# Designing a helical minibinder against an archease surface

The surface covered by this binder belongs to an archease domain-containing protein from a Euryarchaeota archaeon. It runs from a helix near the N-terminus, across a short stretch of strand, to another helix and the loops around it.

Target sequence: MNLLGIFEYLSGDDAVSWWVSPTTADTGIRAFEPDLMKLFATMLEGMQSMILDDTTPGASNTSLRTSEVSLEVEGASDEEVLVTLLEEALYEAEVHERWWVRATLDPIWFTHRKGICRAVVWWIPVSDIVPIIHIKAITRHGLIVDILEEDEVHADPAGVGPEFVGPGYHAHVIFDV

Starting binder, 63 residues: HISPEEREGRIARPKLRARITRLLLEVDSYDEIVATLEEMLANETNPSLRAIIERVLEMLAQQ

Computed backbone of the complex, before any changes:
Amino acid sequence: MNLLGIFEYLSGDDAVSWWVSPTTADTGIRAFEPDLMKLFATMLEGMQSMILDDTTPGASNTSLRTSEVSLEVEGASDEEVLVTLLEEALYEAEVHERWWVRATLDPIWFTHRKGICRAVVWWIPVSDIVPIIHIKAITRHGLIVDILEEDEVHADPAGVGPEFVGPGYHAHVIFDV
Amino acid sequence: HISPEEREGRIARPKLRARITRLLLEVDSYDEIVATLEEMLANETNPSLRAIIERVLEMLAQQ
């Protein structure tokens, strides 16, 4: 059975900017965006969406609340920003029962060895969600946040999702589930 | 800003595509793959998601 054409169809949705990255033992997400802050926001939205049952009510405007958050990031790497953001989202759900649905991030500014990332987050109470996945940890295995120059190509390591063609930013995170 | 319906579709499509991808990777039987996709289609009401399942079924039938 020749599945190549079907995988190409499944990967070619212009309206989508993140993809689930299945592996035998674990899962993850990949994303591609023209803007780094948008990429971080998209990775968050992907992770939080992937966790939920398909029957979970969409994040209706009637239940969404907003908060401003400030994240301190050790080091200066884009990977540390991404991990800090995703870990904070998981922490907020576990400890404060706030399920972050999406975020808008301001540009990061740095002092000596710290990054400061401010964001507006939209969230719902954890009592409103139906999770189907439990993420134990954000792993650093295969973790990448990088820029693609014009015409630069980055293939899906799993061989089933889309290749990304620059210009733009891409990321890949594997979760311990 | 996009509509709630449009945003919901942007979230659901990656999840559906991942389910179909995993099905195609893990199941060797053509008949079992088709039966599973037909069951998914019967339970799906969102036109955009239905269109994805129908297209995959069409492509499988052209094998």

On the target, the first helix presents Ile6, Phe7, Tyr9 and Leu10, and the strand carries Trp18 and Val20. Glu45 and Ser49 lie on the other helix, followed by a loop bearing Leu52, Asp53 and Asp54.

All structures and effects described here were computed, and none was confirmed by experiment. At each step a script made changes to the incumbent, the best design so far. The first incumbent was the starting binder, which could not be placed reliably on the target.

## Step 1: L24Q + L25V

Leu24 and Leu25, in binder helix 1, became a polar glutamine and a smaller valine. Neither leucine had assignable contacts. Predicted affinity was lower, and the changes were dropped. The variant also lacked a dependable pose, so contacts could not explain the difference.

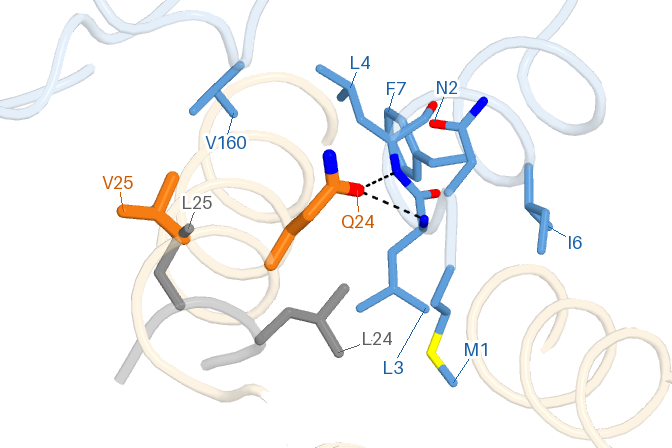
L24Q + L25V near target Ile6, Phe7 and Val160, with old side chains gray, new ones orange and target residues blue. Here and below, any dashes link polar atoms that lie close in one sampled model; the text follows the consensus of the predictions, so the two can differ.

## Step 2: P14K + K15R + R17M + R22M

Pro14, Lys15, Arg17 and Arg22, all in binder helix 1 and without defined partners, changed together. The modelled interface improved greatly, and this variant became the incumbent.

A clear pose emerged. Lys14 lay against target Val16 and Trp18 and hydrogen-bonded to the Trp18 backbone, while Arg15 rested on target Ser49 and Leu52. Met17 met target Leu10, and Met22 reached target Val20, Met50 and Ile133. Removing a proline may have steadied the helix, and methionines probably suited these nonpolar patches better than arginines. The step itself could not apportion the credit.

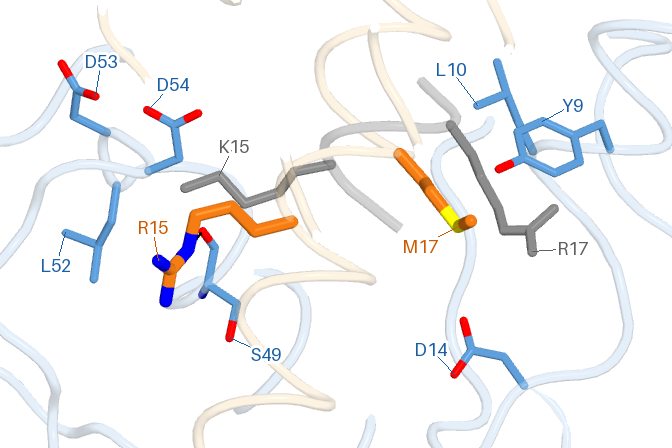
K15R and R17M with target Leu10, Ser49, Leu52 and nearby residues.

## Step 3: R15Y

Binder Arg15, which touched target Ser49 and Leu52, became tyrosine. The variant was predicted to bind far worse and was discarded. No reliable pose remained. A rigid, neutral ring was perhaps a poor substitute for a flexible cation close to the target's acidic loop.

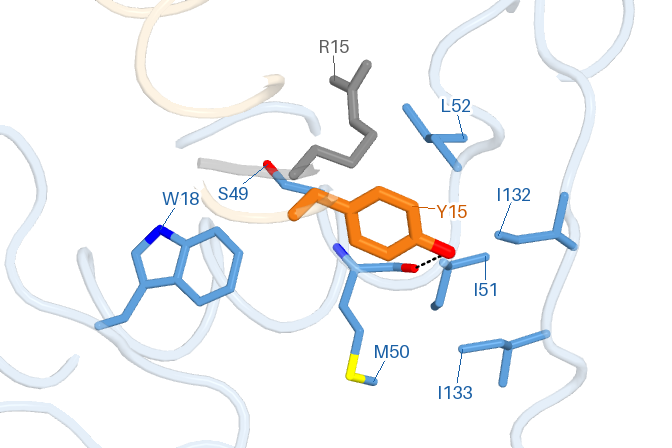
R15Y among target Trp18, Ser49, Leu52 and Ile132.

## Step 4: P4S + R19N

In binder helix 1, Pro4 only grazed target Asn61. Arg19 formed salt bridges with target Asp53 and Asp54, hydrogen-bonded to the Leu52 backbone and leaned on Ile132. Replacing them with serine and asparagine was predicted to weaken binding sharply, so the incumbent stayed.

The placement became uncertain. R19N was the likelier cause, since asparagine is short and cannot form salt bridges, but it was not tested alone.

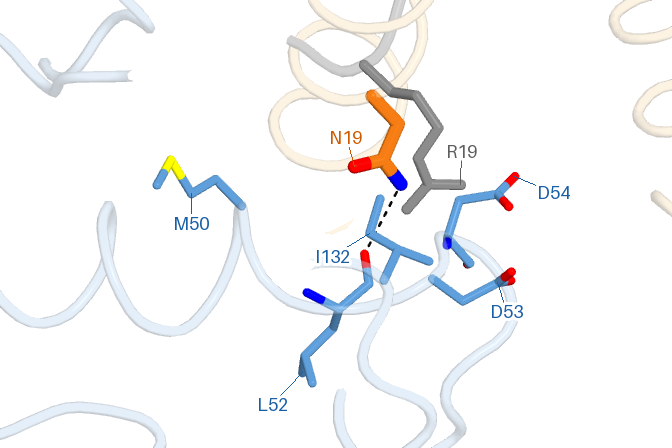
R19N beside target Leu52, Asp53, Asp54 and Ile132.

## Step 5: R13K + K14W

Binder Arg13, with no consistent partner, became lysine, and Lys14, which lay along target Val16 and Trp18, became tryptophan. The predicted effect was strongly negative, and both were rejected. The variant had no trustworthy pose. A bulky indole probably could not reproduce the lysine's hydrogen bond to the target backbone, although R13K may have contributed.

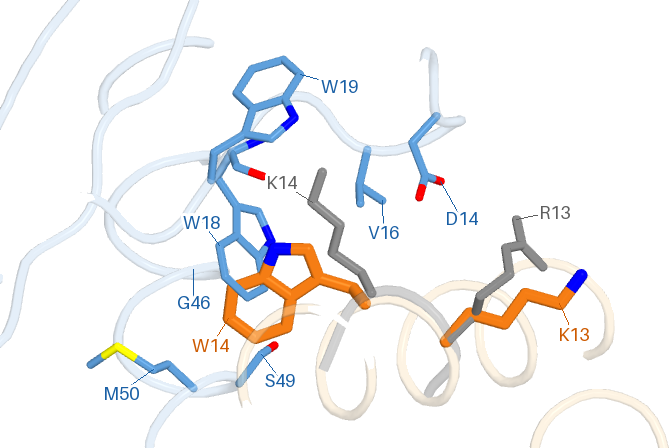
R13K + K14W laid onto the incumbent's pose, near target Val16, Trp18 and Trp19.

## Step 6: L49V

Leu49, in binder helix 3, made no lasting contact with the target. With valine there, the modelled interface deteriorated, and leucine was retained.

Valine made no lasting contact either, and binder Glu44 was no longer close to the like charge of target Asp54, which should if anything have helped. The contacts did not explain this result; valine's weaker preference for helices is one possibility.

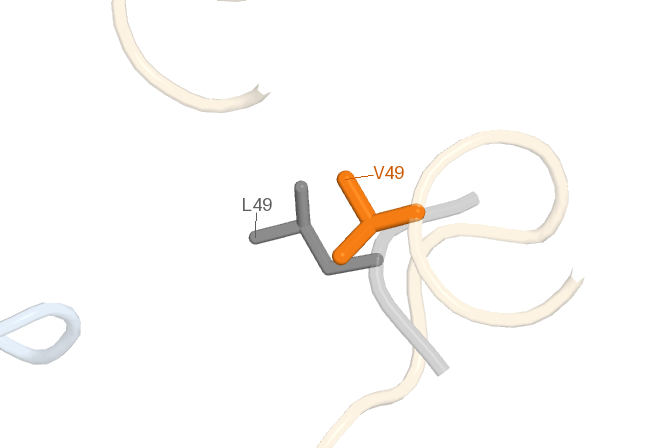
L49V, with no target residue near enough to be drawn.

## Step 7: R19K + M22K

Lysines replaced binder Arg19, the partner of target Asp53 and Asp54, and Met22, which sat on target Val20, Met50 and Ile133. Predicted affinity was much lower, leaving the incumbent in place.

The binder could no longer be positioned with confidence. Lysine preserved the charge at 19 but lacked arginine's broad hydrogen-bonding group, and at 22 it brought charge to a nonpolar patch. Either could have mattered.

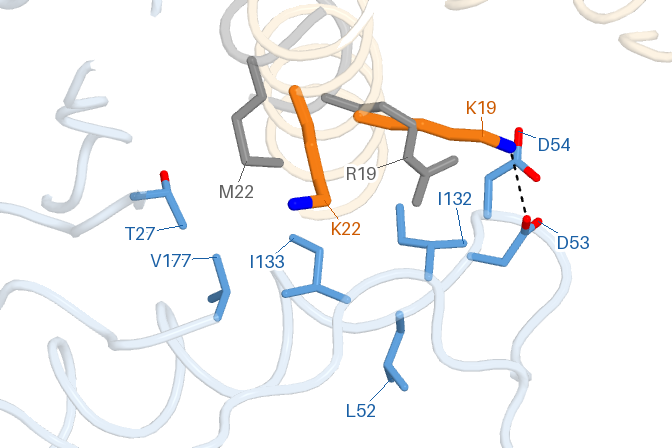
R19K + M22K with target Asp53, Asp54, Ile132 and Ile133.

## Step 8: K14P + M17K

Binder Lys14, hydrogen-bonded to target Trp18, reverted to proline, while Met17, on target Leu10, became lysine. This pair was predicted to bind much worse and was not kept. The defined pose disappeared. Proline may have distorted helix 1 while removing the hydrogen bond, and a charged side chain probably suited Leu10 poorly.

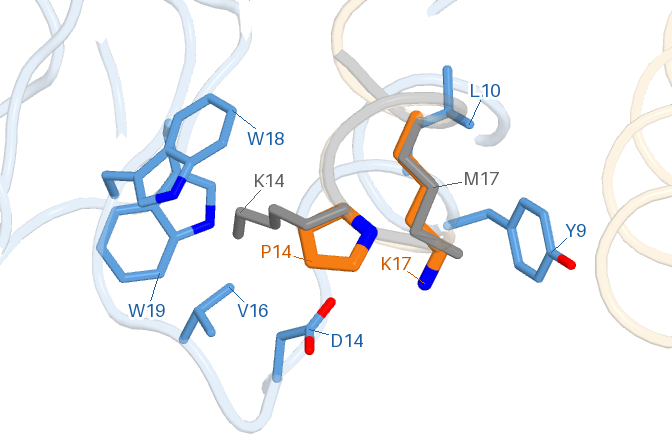
K14P + M17K superimposed on the incumbent's pose, near target Leu10, Val16 and Trp18.

## Step 9: K14A + M17K + T21W + M59I

In binder helix 1, Lys14 touched target Val16 and Trp18, Met17 touched Leu10, and Thr21 nestled among Phe7, Val20 and Val160. Met59, in helix 3, covered target Gly5, Ile6 and Tyr9. When all four changed, the modelled interface deteriorated severely, and the variant was dropped.

No credible pose survived. Tryptophan may have overfilled the threonine's space, but the likely losses at 14 and 17 prevented any single assignment of blame.

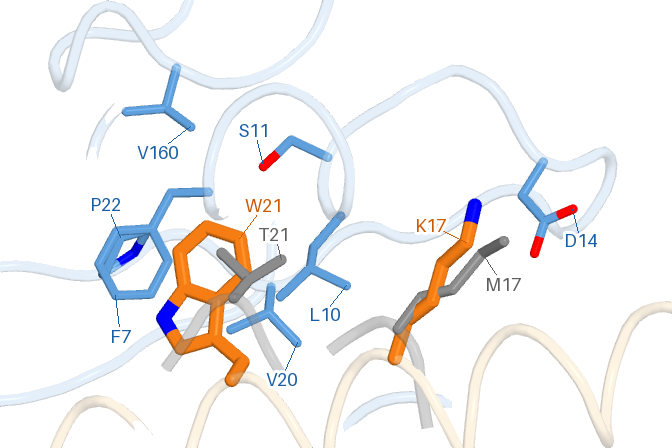
T21W and M17K among target Phe7, Leu10, Val20 and Val160.

## Step 10: E8L

Glu8, early in binder helix 1, touched target Gly58 and hydrogen-bonded to its backbone. Leucine here had a large negative predicted effect and was rejected. The pose became unreliable. Losing the hydrogen bond was one candidate explanation, and placing a bulky nonpolar group beside this loop was another.

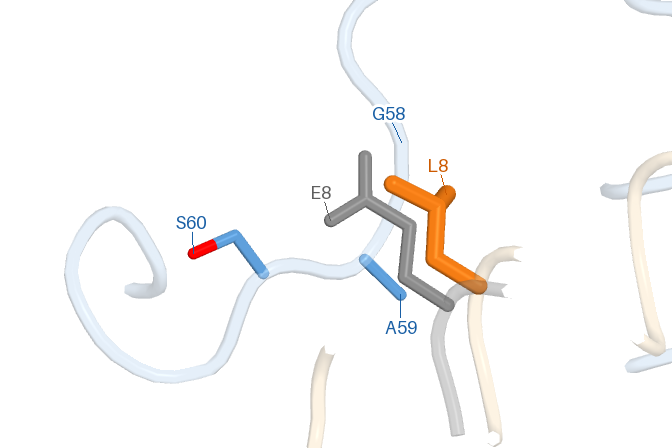
E8L next to target Gly58, Ala59 and Ser60.

## Step 11: K14E + I20R + R55M + L60Q

These changes spanned binder helices 1 and 3. Lys14 had contacted target Val16 and Trp18, while Ile20, Arg55 and Leu60 had rested on target Leu10, Tyr9 and Ile6, respectively. Together the changes were predicted to weaken binding greatly, and none was adopted.

The variant found no settled position. Glutamate cannot donate lysine's hydrogen bond, and polar residues at 20 and 60 plausibly spoiled the hydrophobic packing against the target's first helix.

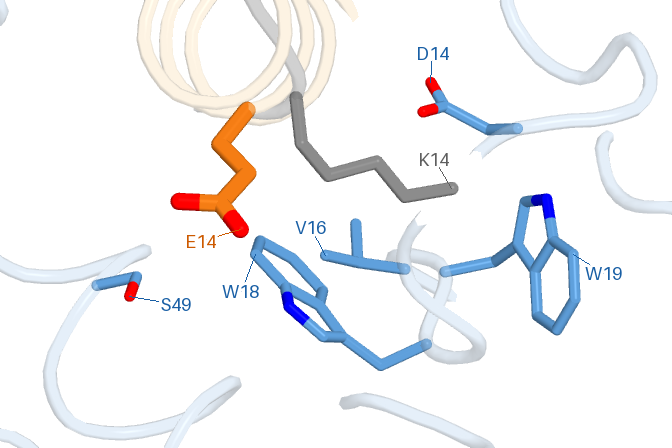
K14E laid onto the incumbent's pose, near target Asp14, Val16 and Trp18.

## Step 12: R15E

Binder Arg15, against target Ser49 and Leu52, had its charge reversed. Predicted affinity was far lower, so arginine stayed. Glutamate gave no dependable pose and may have been repelled by target Asp53 and Asp54. Since neutral tyrosine had also been costly, the loss of arginine's reach or positive charge was the more general explanation.

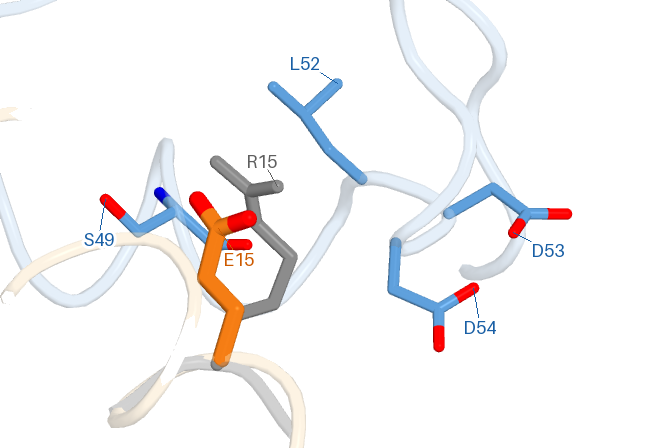
R15E superimposed on the incumbent's pose, with target Ser49, Leu52, Asp53 and Asp54.

## Step 13: E8A + M17L

Binder Glu8, hydrogen-bonded to target Gly58, became alanine, and Met17, on target Leu10, became leucine. The variant was predicted to bind better and took over as incumbent.

Ala8 touched target Ser60, and Leu17 kept Leu10 while adding Asp13. Elsewhere, binder Ile11 gained target Val16, Met22 lost target Met50 and Ile133, and Tyr30 lost target Met1. The Gly58 hydrogen bond was evidently dispensable here, suggesting that leucine's bulk had been the trouble at position 8. Alanine and leucine both favor helices, but their contributions were not separated.

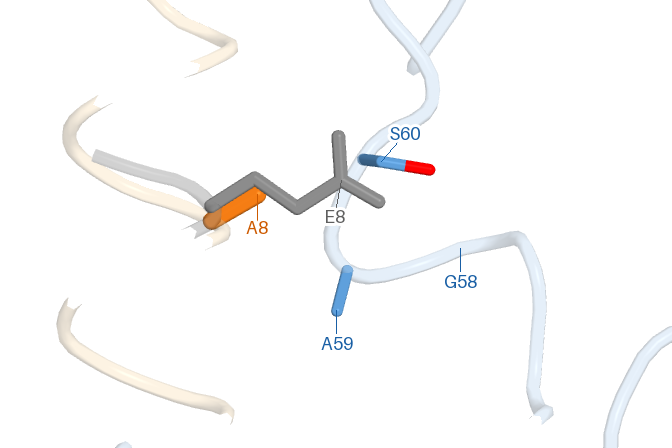
E8A beside target Gly58, Ala59 and Ser60.

## Step 14: I11H + A12Y

In binder helix 1, Ile11 lay against target Val16 and Glu45, whereas Ala12 had no regular partner. With histidine and tyrosine in their places, the modelled interface deteriorated markedly, and the incumbent stood.

His11 nevertheless kept both contacts and added a hydrogen bond to Glu45, while Tyr12 brushed target Asp54, Thr56, Pro57 and Ser60. These contacts did not account for the loss, and an extra hydrogen bond was clearly no guarantee of progress.

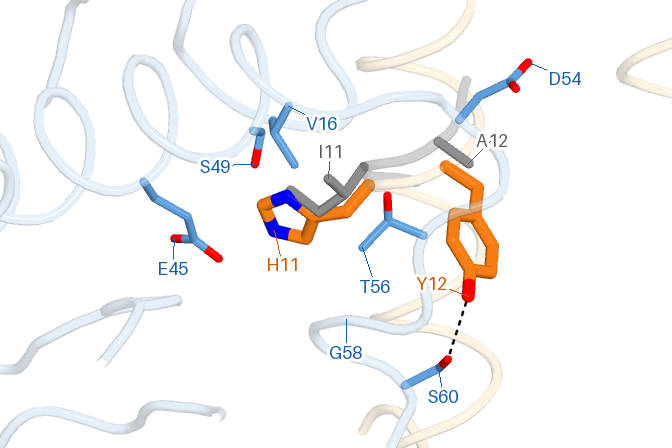
I11H + A12Y with target Val16, Glu45, Asp54 and Ser60.

## Step 15: R10Q

Arg10, in binder helix 1 and touching target Ala15, became glutamine. Predicted affinity was higher, and the change was carried forward.

Gln10 kept the Ala15 contact. Binder Arg7 gained a hydrogen bond to the Ala15 backbone and left the like-charged target Arg102, while Ala8 lost target Ser60. The benefit may have been indirect, with a shorter, neutral residue letting its neighbor one turn away settle more favorably.

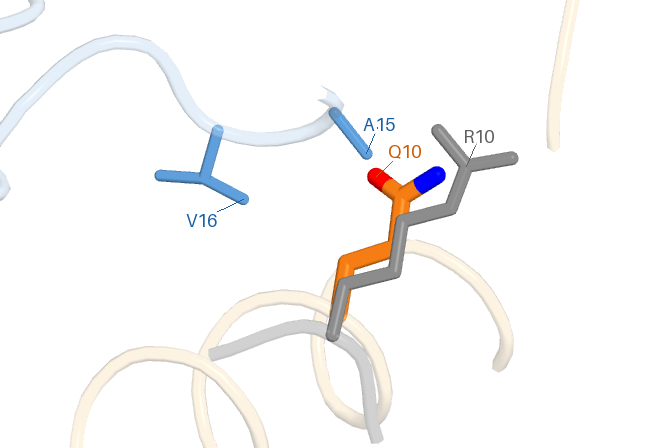
R10Q near target Ala15 and Val16.

## Step 16: K14V + L17Y + R19K + I52R

Binder Lys14 by now hydrogen-bonded to the backbone of target Asp13, Val16 and Trp18. Leu17 touched target Leu10 and Asp13, Arg19 paired with target Asp53 and Asp54, and Ile52 in helix 3 skimmed target Tyr9. Changing all four had a strongly negative predicted effect, and the variant was discarded.

Its placement was unresolved. Valine's side chain could make none of those hydrogen bonds, a plausible cause, though confounded by the other changes.

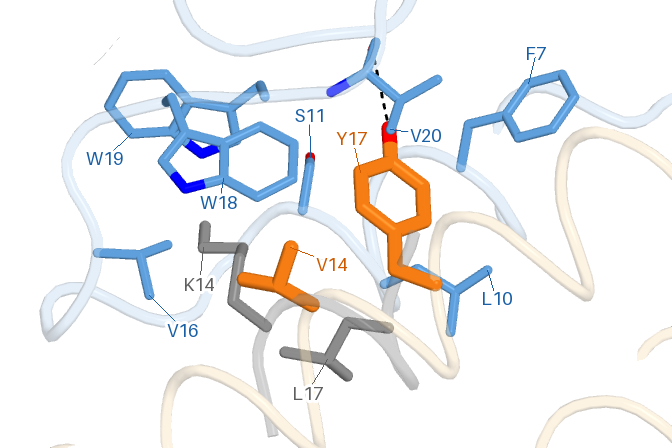
K14V and L17Y among target Leu10, Val16, Trp18 and Val20.

## Step 17: M22R + R55K

Binder Met22, now on target Val20 and Pro22, reverted to arginine, and Arg55, on target Tyr9, became lysine. The variant was predicted to bind worse and was set aside.

The pose held: Arg22 touched target Val20 and Ile133, and Lys55 stayed on Tyr9, but binder Arg19 lost target Ile132. Charge on a nonpolar patch may have carried a cost, as may the loss of arginine's flat end group beside the tyrosine.

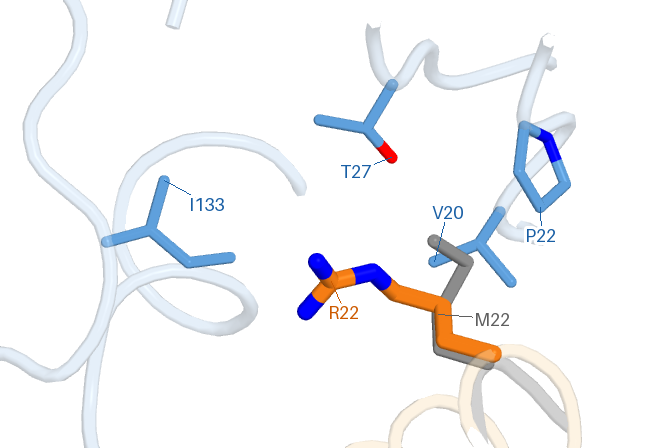
M22R with target Val20, Pro22, Thr27 and Ile133.

## Step 18: R13N + L25F

Binder Arg13, by now salt-bridged to target Asp13, became asparagine. Leu25, on target Phe7, Pro22 and Val160, became phenylalanine. Predicted affinity was essentially unchanged, and the incumbent remained.

Asn13 only grazed Asp13, and Phe25 exchanged target Phe7 for Thr23 while keeping its other partners. Binder Ile11, Lys14 and Met22 also shifted their contacts. Either both positions were tolerant, or a gain at one offset a loss at the other.

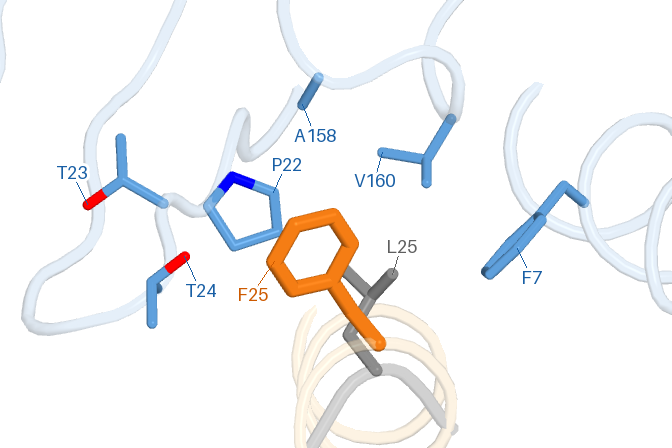
L25F among target Phe7, Pro22, Thr23 and Val160.

## The resulting design

The best design came from step 15 and carried E8A + R10Q + P14K + K15R + R17L + R22M. It had a confidently modelled interface and was predicted to bind far better than the start.

Final sequence: HISPEERAGQIARKRLLARITMLLLEVDSYDEIVATLEEMLANETNPSLRAIIERVLEMLAQQ

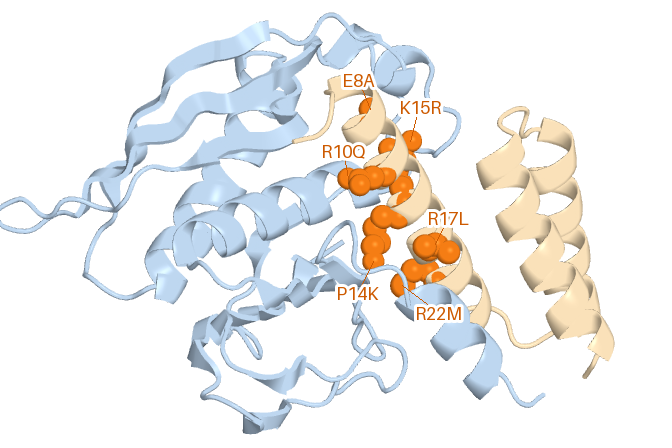
The whole final complex, with the target pale blue, the binder pale orange and side chains that differ from the start as orange spheres.

## What this target wants from a binder

The predictions favored a first helix with precisely placed cations: Lys14 for the backbone of target Asp13, Val16 and Trp18, Arg15 beside target Ser49, and Arg19 for target Asp53 and Asp54. Of these, only Arg15 was tested alone, but every variant that replaced any of them lost its reliable pose. Binder Arg7 added a salt bridge to target Glu45.

They also favored uncharged side chains over the nonpolar surface. Binder Leu17 and Ile20 covered target Leu10, Thr21 and Met22 covered target Val20, and Leu24 and Leu25 covered target Phe7. From helix 3, Val56, Met59 and Leu60 joined Arg55 against target Ile6 and Tyr9. At the edge, the preferred design had a small alanine at 8 and a neutral glutamine at 10.

The predictions argued directly against leucine at binder position 8, tyrosine or glutamate at 15, and valine at 49. Less certainly, because the changes came in groups, they disfavored proline at 14, charge at 17, 20 or 22, and large rings at 11, 12 or 21.